# Nanobody substitutions against glycerol dehydratase

The target is glycerol dehydratase from Bacillota.

Target sequence: MIIKKPSIFIYTNEPDSAALKETCAGIEEEGLFFELKEMEKSALDELAWHAANDSMLGSGIGIRGNHIALQMRGLDKGYNIQSYQNPTKEQCRKLGANSARAIKKLAFKE

Starting nanobody, numbered sequentially along the chain: DVQLQASGGGSVQAGGSLRLSCVASQNISSFRWMGWYRQVPGSQRERVALIVNDGAIYAGSVEGRFTISRDNAKNSIYLQMNNLKPEDSAVYYCRAYSDGNYWGQGTQVTVSS

The two are predicted to dock like this:
């Protein structure tokens, strides 16, 4: 039997490579697993919402080009916890960490 | 069955303060997150503030003026609203998520110039 580890989902469409790298690093710093999936053309809000709702953890991230958004299961599509257009590396790193901190019940990084 | 009861709305002059309260019928530590939303007639509800664990996230229009907080012992969250502006006038709703979405009744906030 294969036991699938609960993971934060990152759904992407042509993501900026630096944004993706920093986001993944943020999750790893917080000690949780993530799964990446390149999606067909979709709006940022669709990517984030589906990532959160497909994740067993209920935490998901959408990245489309240079736009990034953090979502949690139960929030309406488009009502993202955090979102940035043209984010800095630091913003991507913190958003990634916050996707994990939401699950760990820890305060968010600013 | 989860009940959320929002209160603390009222009328104030611009620059004034109000504190909203939302009391839950169950232990709020069991919710994945809670928050405050607001709605003016003819518009969709907009997010004002969310609290996830001890982390708070604010709409840009209220950042620095509003503070969301949580008191697990009282099964409550609060929204401290300082330096209120006429555009903050709305019906304010609390929301919680766990195994489903739960909304409180609205509380009216009116800010006059």
């Amino acid at each position: 039997m294969i036991i699938k580890k609960p993971s934060i989902f990152i759904y992407t469409n042509e993501p900026d490579s630096a944004a993706l790298k920093e986001t993944c690093a943020g999750i790893e710093e917080e000690g949780l697993f993530f799964e990446l999936k390149e999606m067909e053309k979709s709006a940022l809000d669709e990517l984030a919402w589906h990532a959160a709702n497909d994740s067993m953890l209920g935490s998901g991230i959408g990245i489309r080009g240079n736009h990034i958004a953090l979502q949690m299961r139960g929030l309406d599509k488009g009502y993202n916890i955090q979102s940035y257009q043209n984010p800095t590396k630091e913003q991507c790193r913190k958003l990634g960490a916050n996707s994990a901190r939401a699950i760990k019940k820890l305060a968010f990084k600013e | 069955d989860v009940q959320l009861q929002a209160s603390g709305g009222g009328s104030v002059q611009a620059g004034g303060s109000l504190r909203l309260s939302c009391v839950a019928s169950q232990n709020i530590s069991s919710f994945r997150w809670m928050g405050w939303y607001r709605q003016v007639p003819g518009s969709q509800r907009e997010r004002v503030a969310l609290i996830v664990n001890d982390g708070a996230i604010y709409a840009g229009s209220v950042e620095g003026r509003f503070t969301i907080s949580r008191d697990n012992a009282k099964n409550s969250i609060y929204l401290q609203m300082n330096n209120l502006k006429p555009e903050d006038s709305a019906v304010y709703y609390c929301r919680a998520y766990s195994d489903g979405n739960y909304w409180g009744q609205g509380t009216q906030v009116t800010v006059s110039s």

Every structure and binding outcome here is a computed prediction, with no experiment behind it.

## Trial 1: Y97→L

Variant Y97→L is predicted to be a weaker binder than the starting design, our first baseline. The binder's Y97, in CDR3, rests against R73 and G74 in a target loop. With leucine there, the nanobody has no reliable placement on the target. Glycine leaves the loop's backbone exposed, and a flat ring may cover that surface better than a branched side chain can.

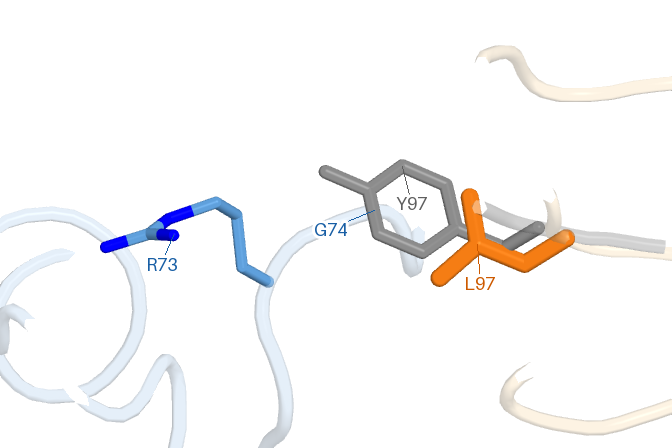
Y97→L beside target R73 and G74, with the old side chain in gray, the new one in orange and target residues in blue. In every panel, a dashed line is a polar contact in that particular model; the text counts only contacts that most of the models share.

## Trial 2: R32→V

Modelling R32→V against the target places it below the baseline. The binder's R32, in CDR1, makes a hydrogen bond to the backbone of target L57, and the valine variant cannot be positioned with confidence. Valine is short and has no side-chain hydrogen-bond donor, so the loss of this polar link is a likely cause.

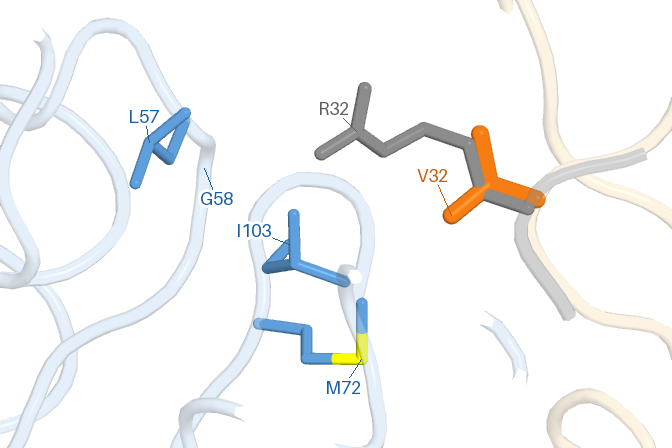
R32→V with target L57, G58, M72 and I103.

## Trial 3: N53→R

As far as predicted binding goes, N53→R is detrimental. In CDR2, the binder's N53 hydrogen-bonds to the backbone of target R101 and lies against target K105 and L106. Arginine leaves the binding arrangement uncertain. It can donate hydrogen bonds too, but it is probably too long for a spot where compact asparagine fits close to the target's main chain.

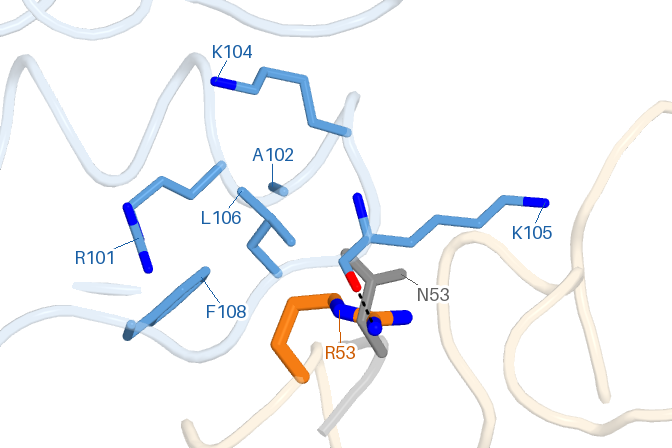
N53→R among target R101, A102, K104, K105, L106 and F108.

## Trial 4: S98→L

Variant S98→L behaves in the prediction as a much improved binder. Neither serine nor leucine at this CDR3 position keeps steady contact with the target. The gains appear elsewhere: the binder's W33 adds a hydrogen bond to the backbone of target R73, and its framework residue R47 adds hydrogen bonds to the backbone of target Y79 and N80.

Leucine may steady CDR3 and help the whole binding face seat itself, although the contacts don't reveal how. S98→L is carried forward as the new baseline.

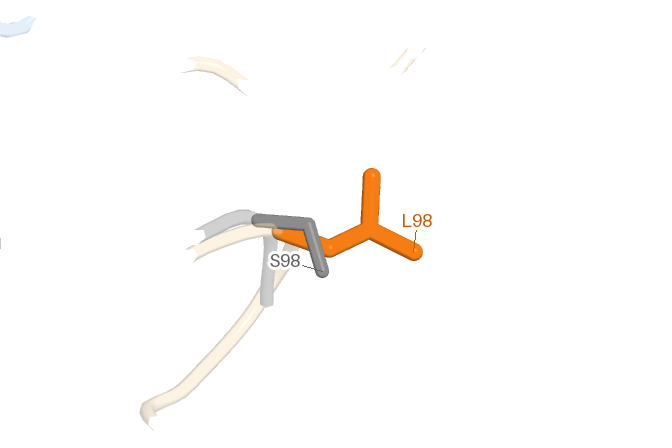
S98→L, with no target residue near enough to draw.

## Trial 5: W33→T

The calculation puts W33→T far below the baseline. The binder's W33, in CDR1, spreads over target M72, G74 and L75 while hydrogen-bonding to the backbone of R73. With threonine, no dependable binding geometry emerges. Tryptophan combines a broad nonpolar face with a ring NH donor, and threonine is presumably too small to supply that coverage or reach.

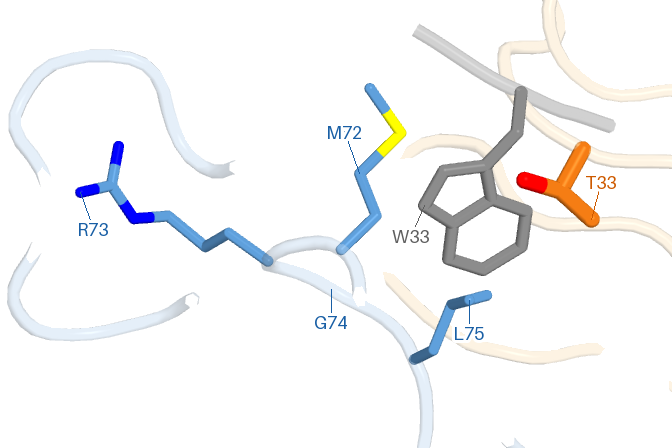
W33→T next to target M72, R73, G74 and L75.

## Trial 6: R95→H

For predicted binding, R95→H is highly detrimental. The binder's R95, in CDR3, hydrogen-bonds to the backbone of target G74 and forms a salt bridge with target D76. The histidine variant has no convincing placement. Histidine is shorter and mostly uncharged at neutral pH, so it probably cannot serve both the backbone and the acidic side chain as arginine does.

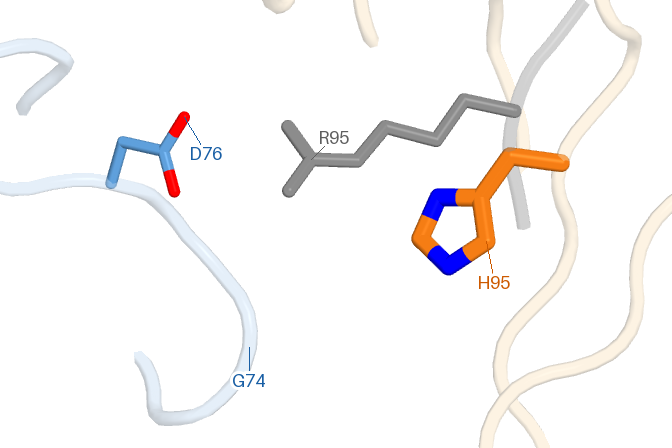
R95→H with target G74 and D76.

## Trial 7: Y97→V

Variant Y97→V is modelled as a severely compromised binder. The binder's tyrosine still lies against target R73 and G74 in the baseline, and valine, like leucine earlier, leaves the complex poorly defined. Being hydrophobic seems insufficient here, perhaps because neither side chain reproduces the ring's flat surface.

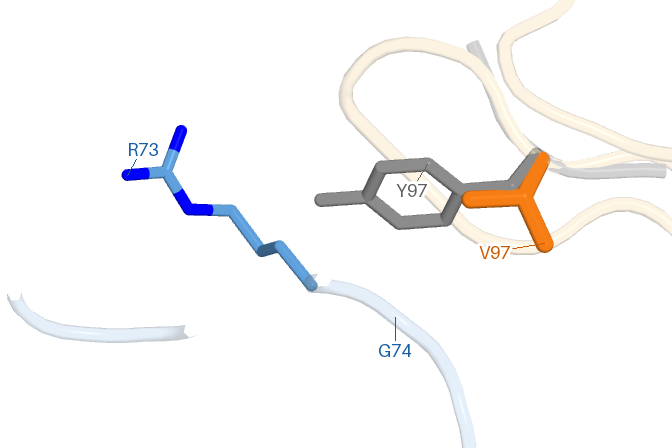
Y97→V near target R73 and G74, with the variant laid onto the earlier design's pose.

## Trial 8: Y97→Q

Computed against the target, Y97→Q lands well below the baseline. Once again, the binder's contact with target R73 and G74 gives way to an uncertain placement. Glutamine offers a polar tip on a flexible chain, which suggests that hydrogen-bonding ability alone cannot stand in for tyrosine either.

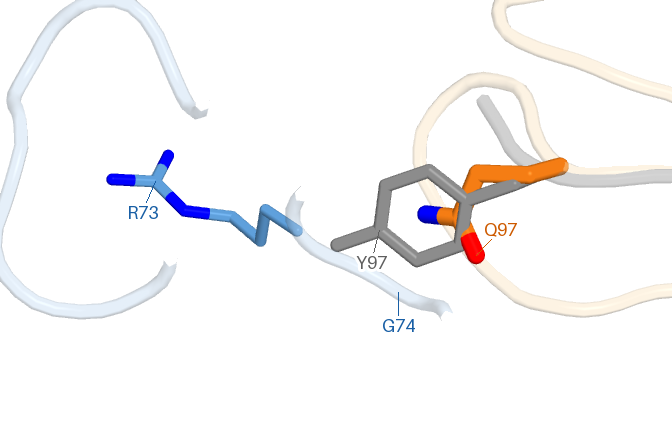
Y97→Q beside target R73 and G74.

## Trial 9: S29→Y

Where predicted binding is concerned, S29→Y is very harmful. The binder's S29, in CDR1, uses its backbone to hydrogen-bond with target K105. Tyrosine keeps that bond and adds side-chain contact with the same lysine, but the binder's R47 loses its hydrogen bond to the backbone of target Y79. The bulky ring may shift the nanobody enough that a local gain comes at a cost elsewhere.

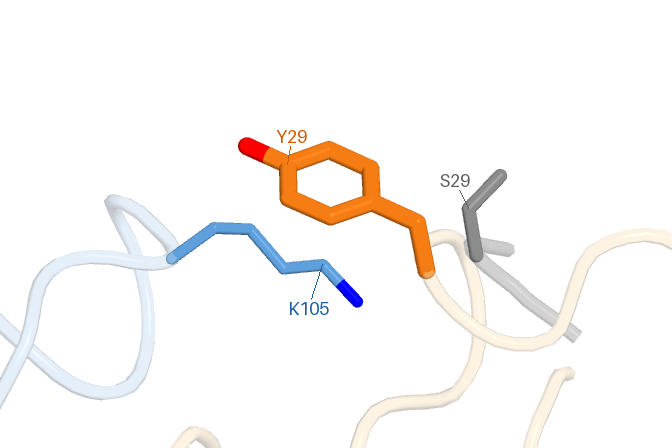
S29→Y next to target K105.

## Trial 10: S29→D

Variant S29→D is expected to be a much poorer binder than the baseline. The backbone hydrogen bond from binder position 29 to target K105 survives, and the aspartate forms no salt bridge with that lysine despite their opposite charges. The contacts don't explain the drop.

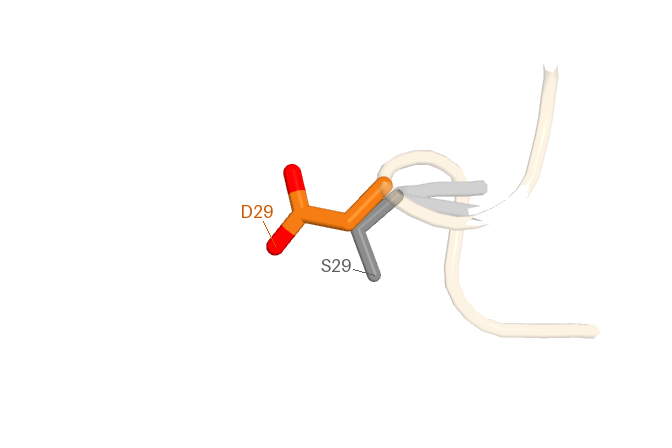
S29→D, with no target residue within drawing range.

## Trial 11: Y97→F

The prediction for Y97→F places it far below the baseline. Phenylalanine keeps the contact with target R73 and G74, and the binder's V52 gains contact with target I81. However, the binder's W33 loses touch with target M72, and its R47 loses the hydrogen bonds to the backbone of target Y79 and N80.

Unlike leucine, valine and glutamine, the aromatic ring preserves a defined complex. The only chemical difference from tyrosine is the hydroxyl, which may help position the binding face even though it shows no hydrogen bond of its own to the target.

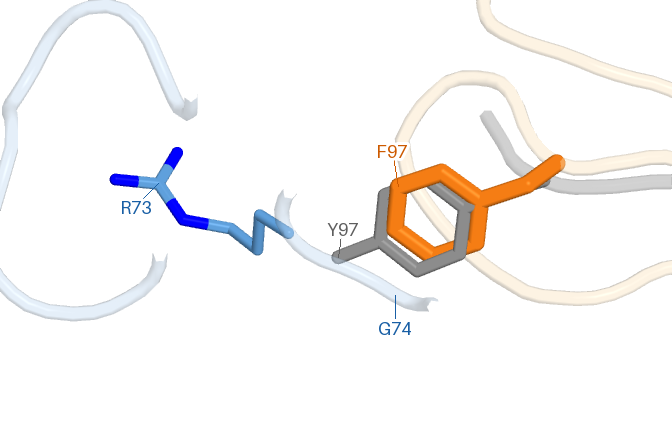
Y97→F against target R73 and G74.

## Trial 12: W33→F

In terms of modelled binding, W33→F is detrimental. Phenylalanine still covers target M72, G74 and L75, but it lacks tryptophan's ring NH, and the hydrogen bond to the backbone of R73 disappears. The binder's R47 also loses its bonds to the backbone of target Y79 and N80, and its R95 loses the salt bridge with target D76.

There are gains in CDR2, where N53 meets target F108, while D54 touches target A107 and hydrogen-bonds to the backbone of F108. They don't make up the difference. The penalty is milder than with threonine, suggesting that an aromatic face does part of the job and tryptophan's size and donor do the rest.

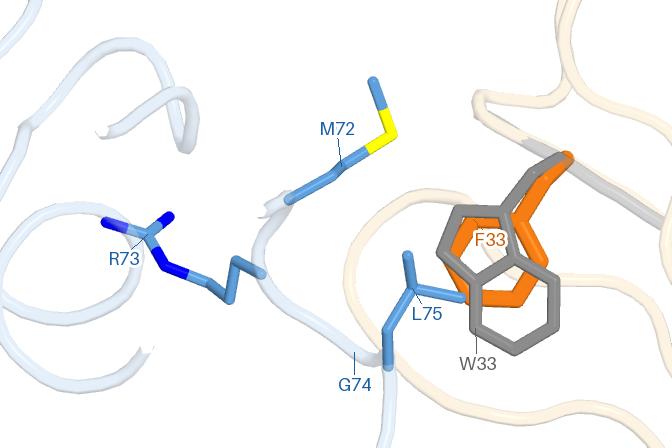
W33→F with target M72, R73, G74 and L75.

## Trial 13: G55→S

Variant G55→S comes out as a far stronger binder in the model. The binder's G55, in CDR2, has no lasting contact with the target. Serine both touches target F108 and hydrogen-bonds to its backbone. A small polar side chain seems well suited to engaging this loop without crowding it, and replacing glycine may also make CDR2 less floppy. The substitution is kept, so the baseline is now S98→L/G55→S.

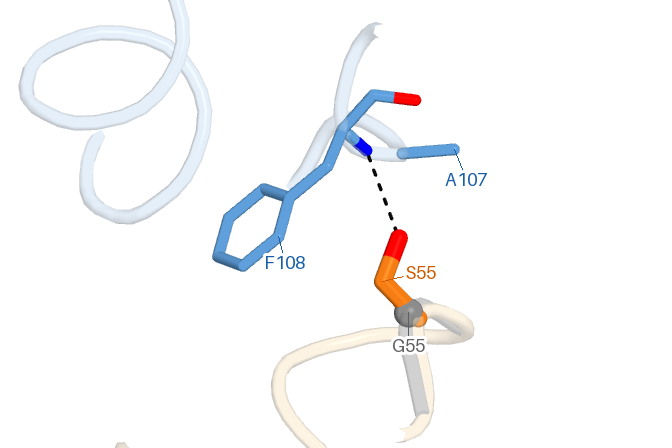
G55→S beside target A107 and F108.

## Trial 14: S30→D

Modelling places S30→D about level with the baseline. The binder's S30, in CDR1, only grazes target K105, and aspartate does the same. A negative charge near a lysine can be favorable, but this contact is probably too marginal to matter. The substitution is not carried forward.

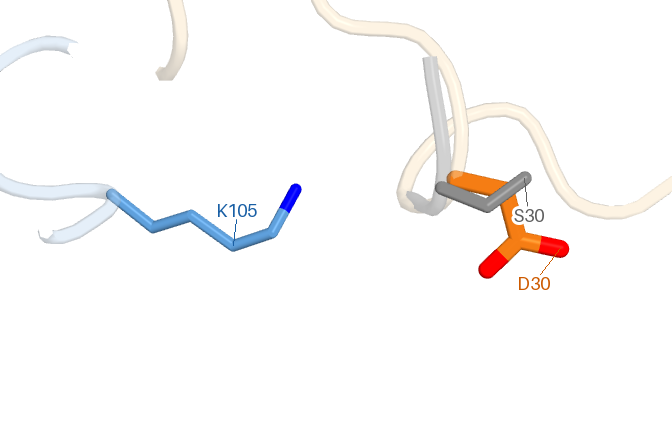
S30→D near target K105.

## Trial 15: S29→D

As far as computed binding goes, S29→D is roughly neutral on this baseline. As before, binder position 29 keeps its backbone hydrogen bond to target K105 and gains nothing. Yet the same substitution carried a large predicted penalty before G55→S was present. The added hold on target F108 might make the design more tolerant, but the contacts don't settle this. Serine stays at position 29.

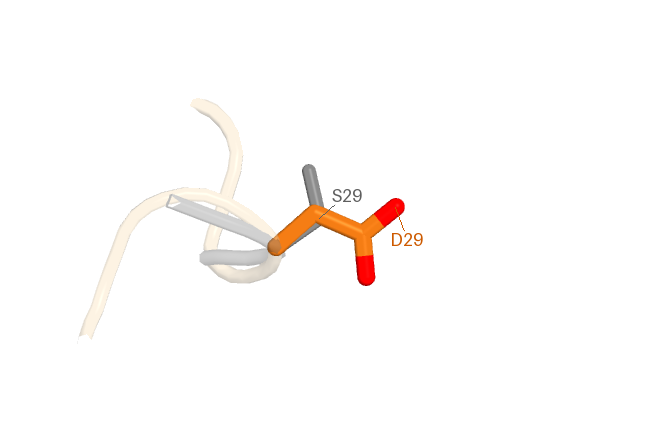
S29→D, with no target residue close enough to show.

## Trial 16: N53→M

Variant N53→M is predicted to be a badly compromised binder. In the current baseline, the binder's N53 hydrogen-bonds to the backbone of target A102 and L106 and rests against K105. Methionine keeps only the K105 contact. Together with the arginine result, this suggests that the site needs both the short reach and the polar amide of asparagine.

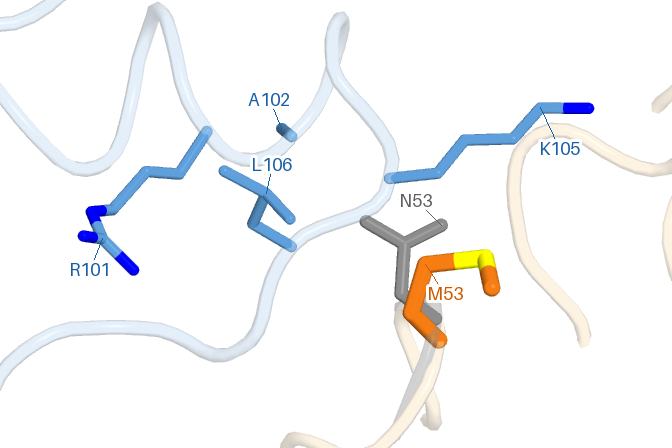
N53→M among target R101, A102, K105 and L106.

## The final design

The best design overall is S98→L/G55→S. Its predicted binding is far better than that of the starting nanobody, and its interface is modelled with confidence.

Final sequence: DVQLQASGGGSVQAGGSLRLSCVASQNISSFRWMGWYRQVPGSQRERVALIVNDSAIYAGSVEGRFTISRDNAKNSIYLQMNNLKPEDSAVYYCRAYLDGNYWGQGTQVTVSS

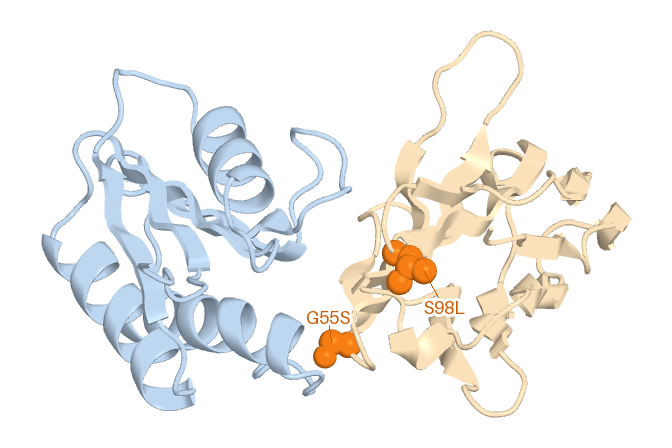
The final complex, with the target in pale blue, the binder in pale orange and the side chains changed from the start as orange spheres.

## What this target wants from a binder

The predictions favor a binder that hydrogen-bonds to the exposed backbone of the target's loops and covers the neighboring surface with aromatic rings. Around target M72 through D76, that means tryptophan at binder position 33 for its broad face and donor, tyrosine at 97 with its hydroxyl intact, and arginine at 95 to reach both G74 and D76. The binder's L50 and N101 add contacts with this stretch, though neither was varied.

Long, polar arginines also suit binder position 32, facing target L57, and position 47, facing target Y79 and N80. R47 was never substituted, but its hydrogen bonds appear with one large predicted gain and vanish in several losses.

Along target A102 through F108, the predictions favor small polar side chains: asparagine at binder position 53 and serine at 55. The binder's V52 and I57 supply nonpolar contact nearby, and its S29 and F31 hold target K105 through their backbones. Leucine is favored over serine at binder position 98, apparently through an indirect effect.

The changes to avoid, by these predictions, are smaller residues at binder positions 32, 33, 95 and 97, longer ones at 53, and a bulky ring at 29. Aspartate at 29 or 30 brings no predicted benefit from the nearby target lysine, and at 29 it can be costly, depending on the rest of the design.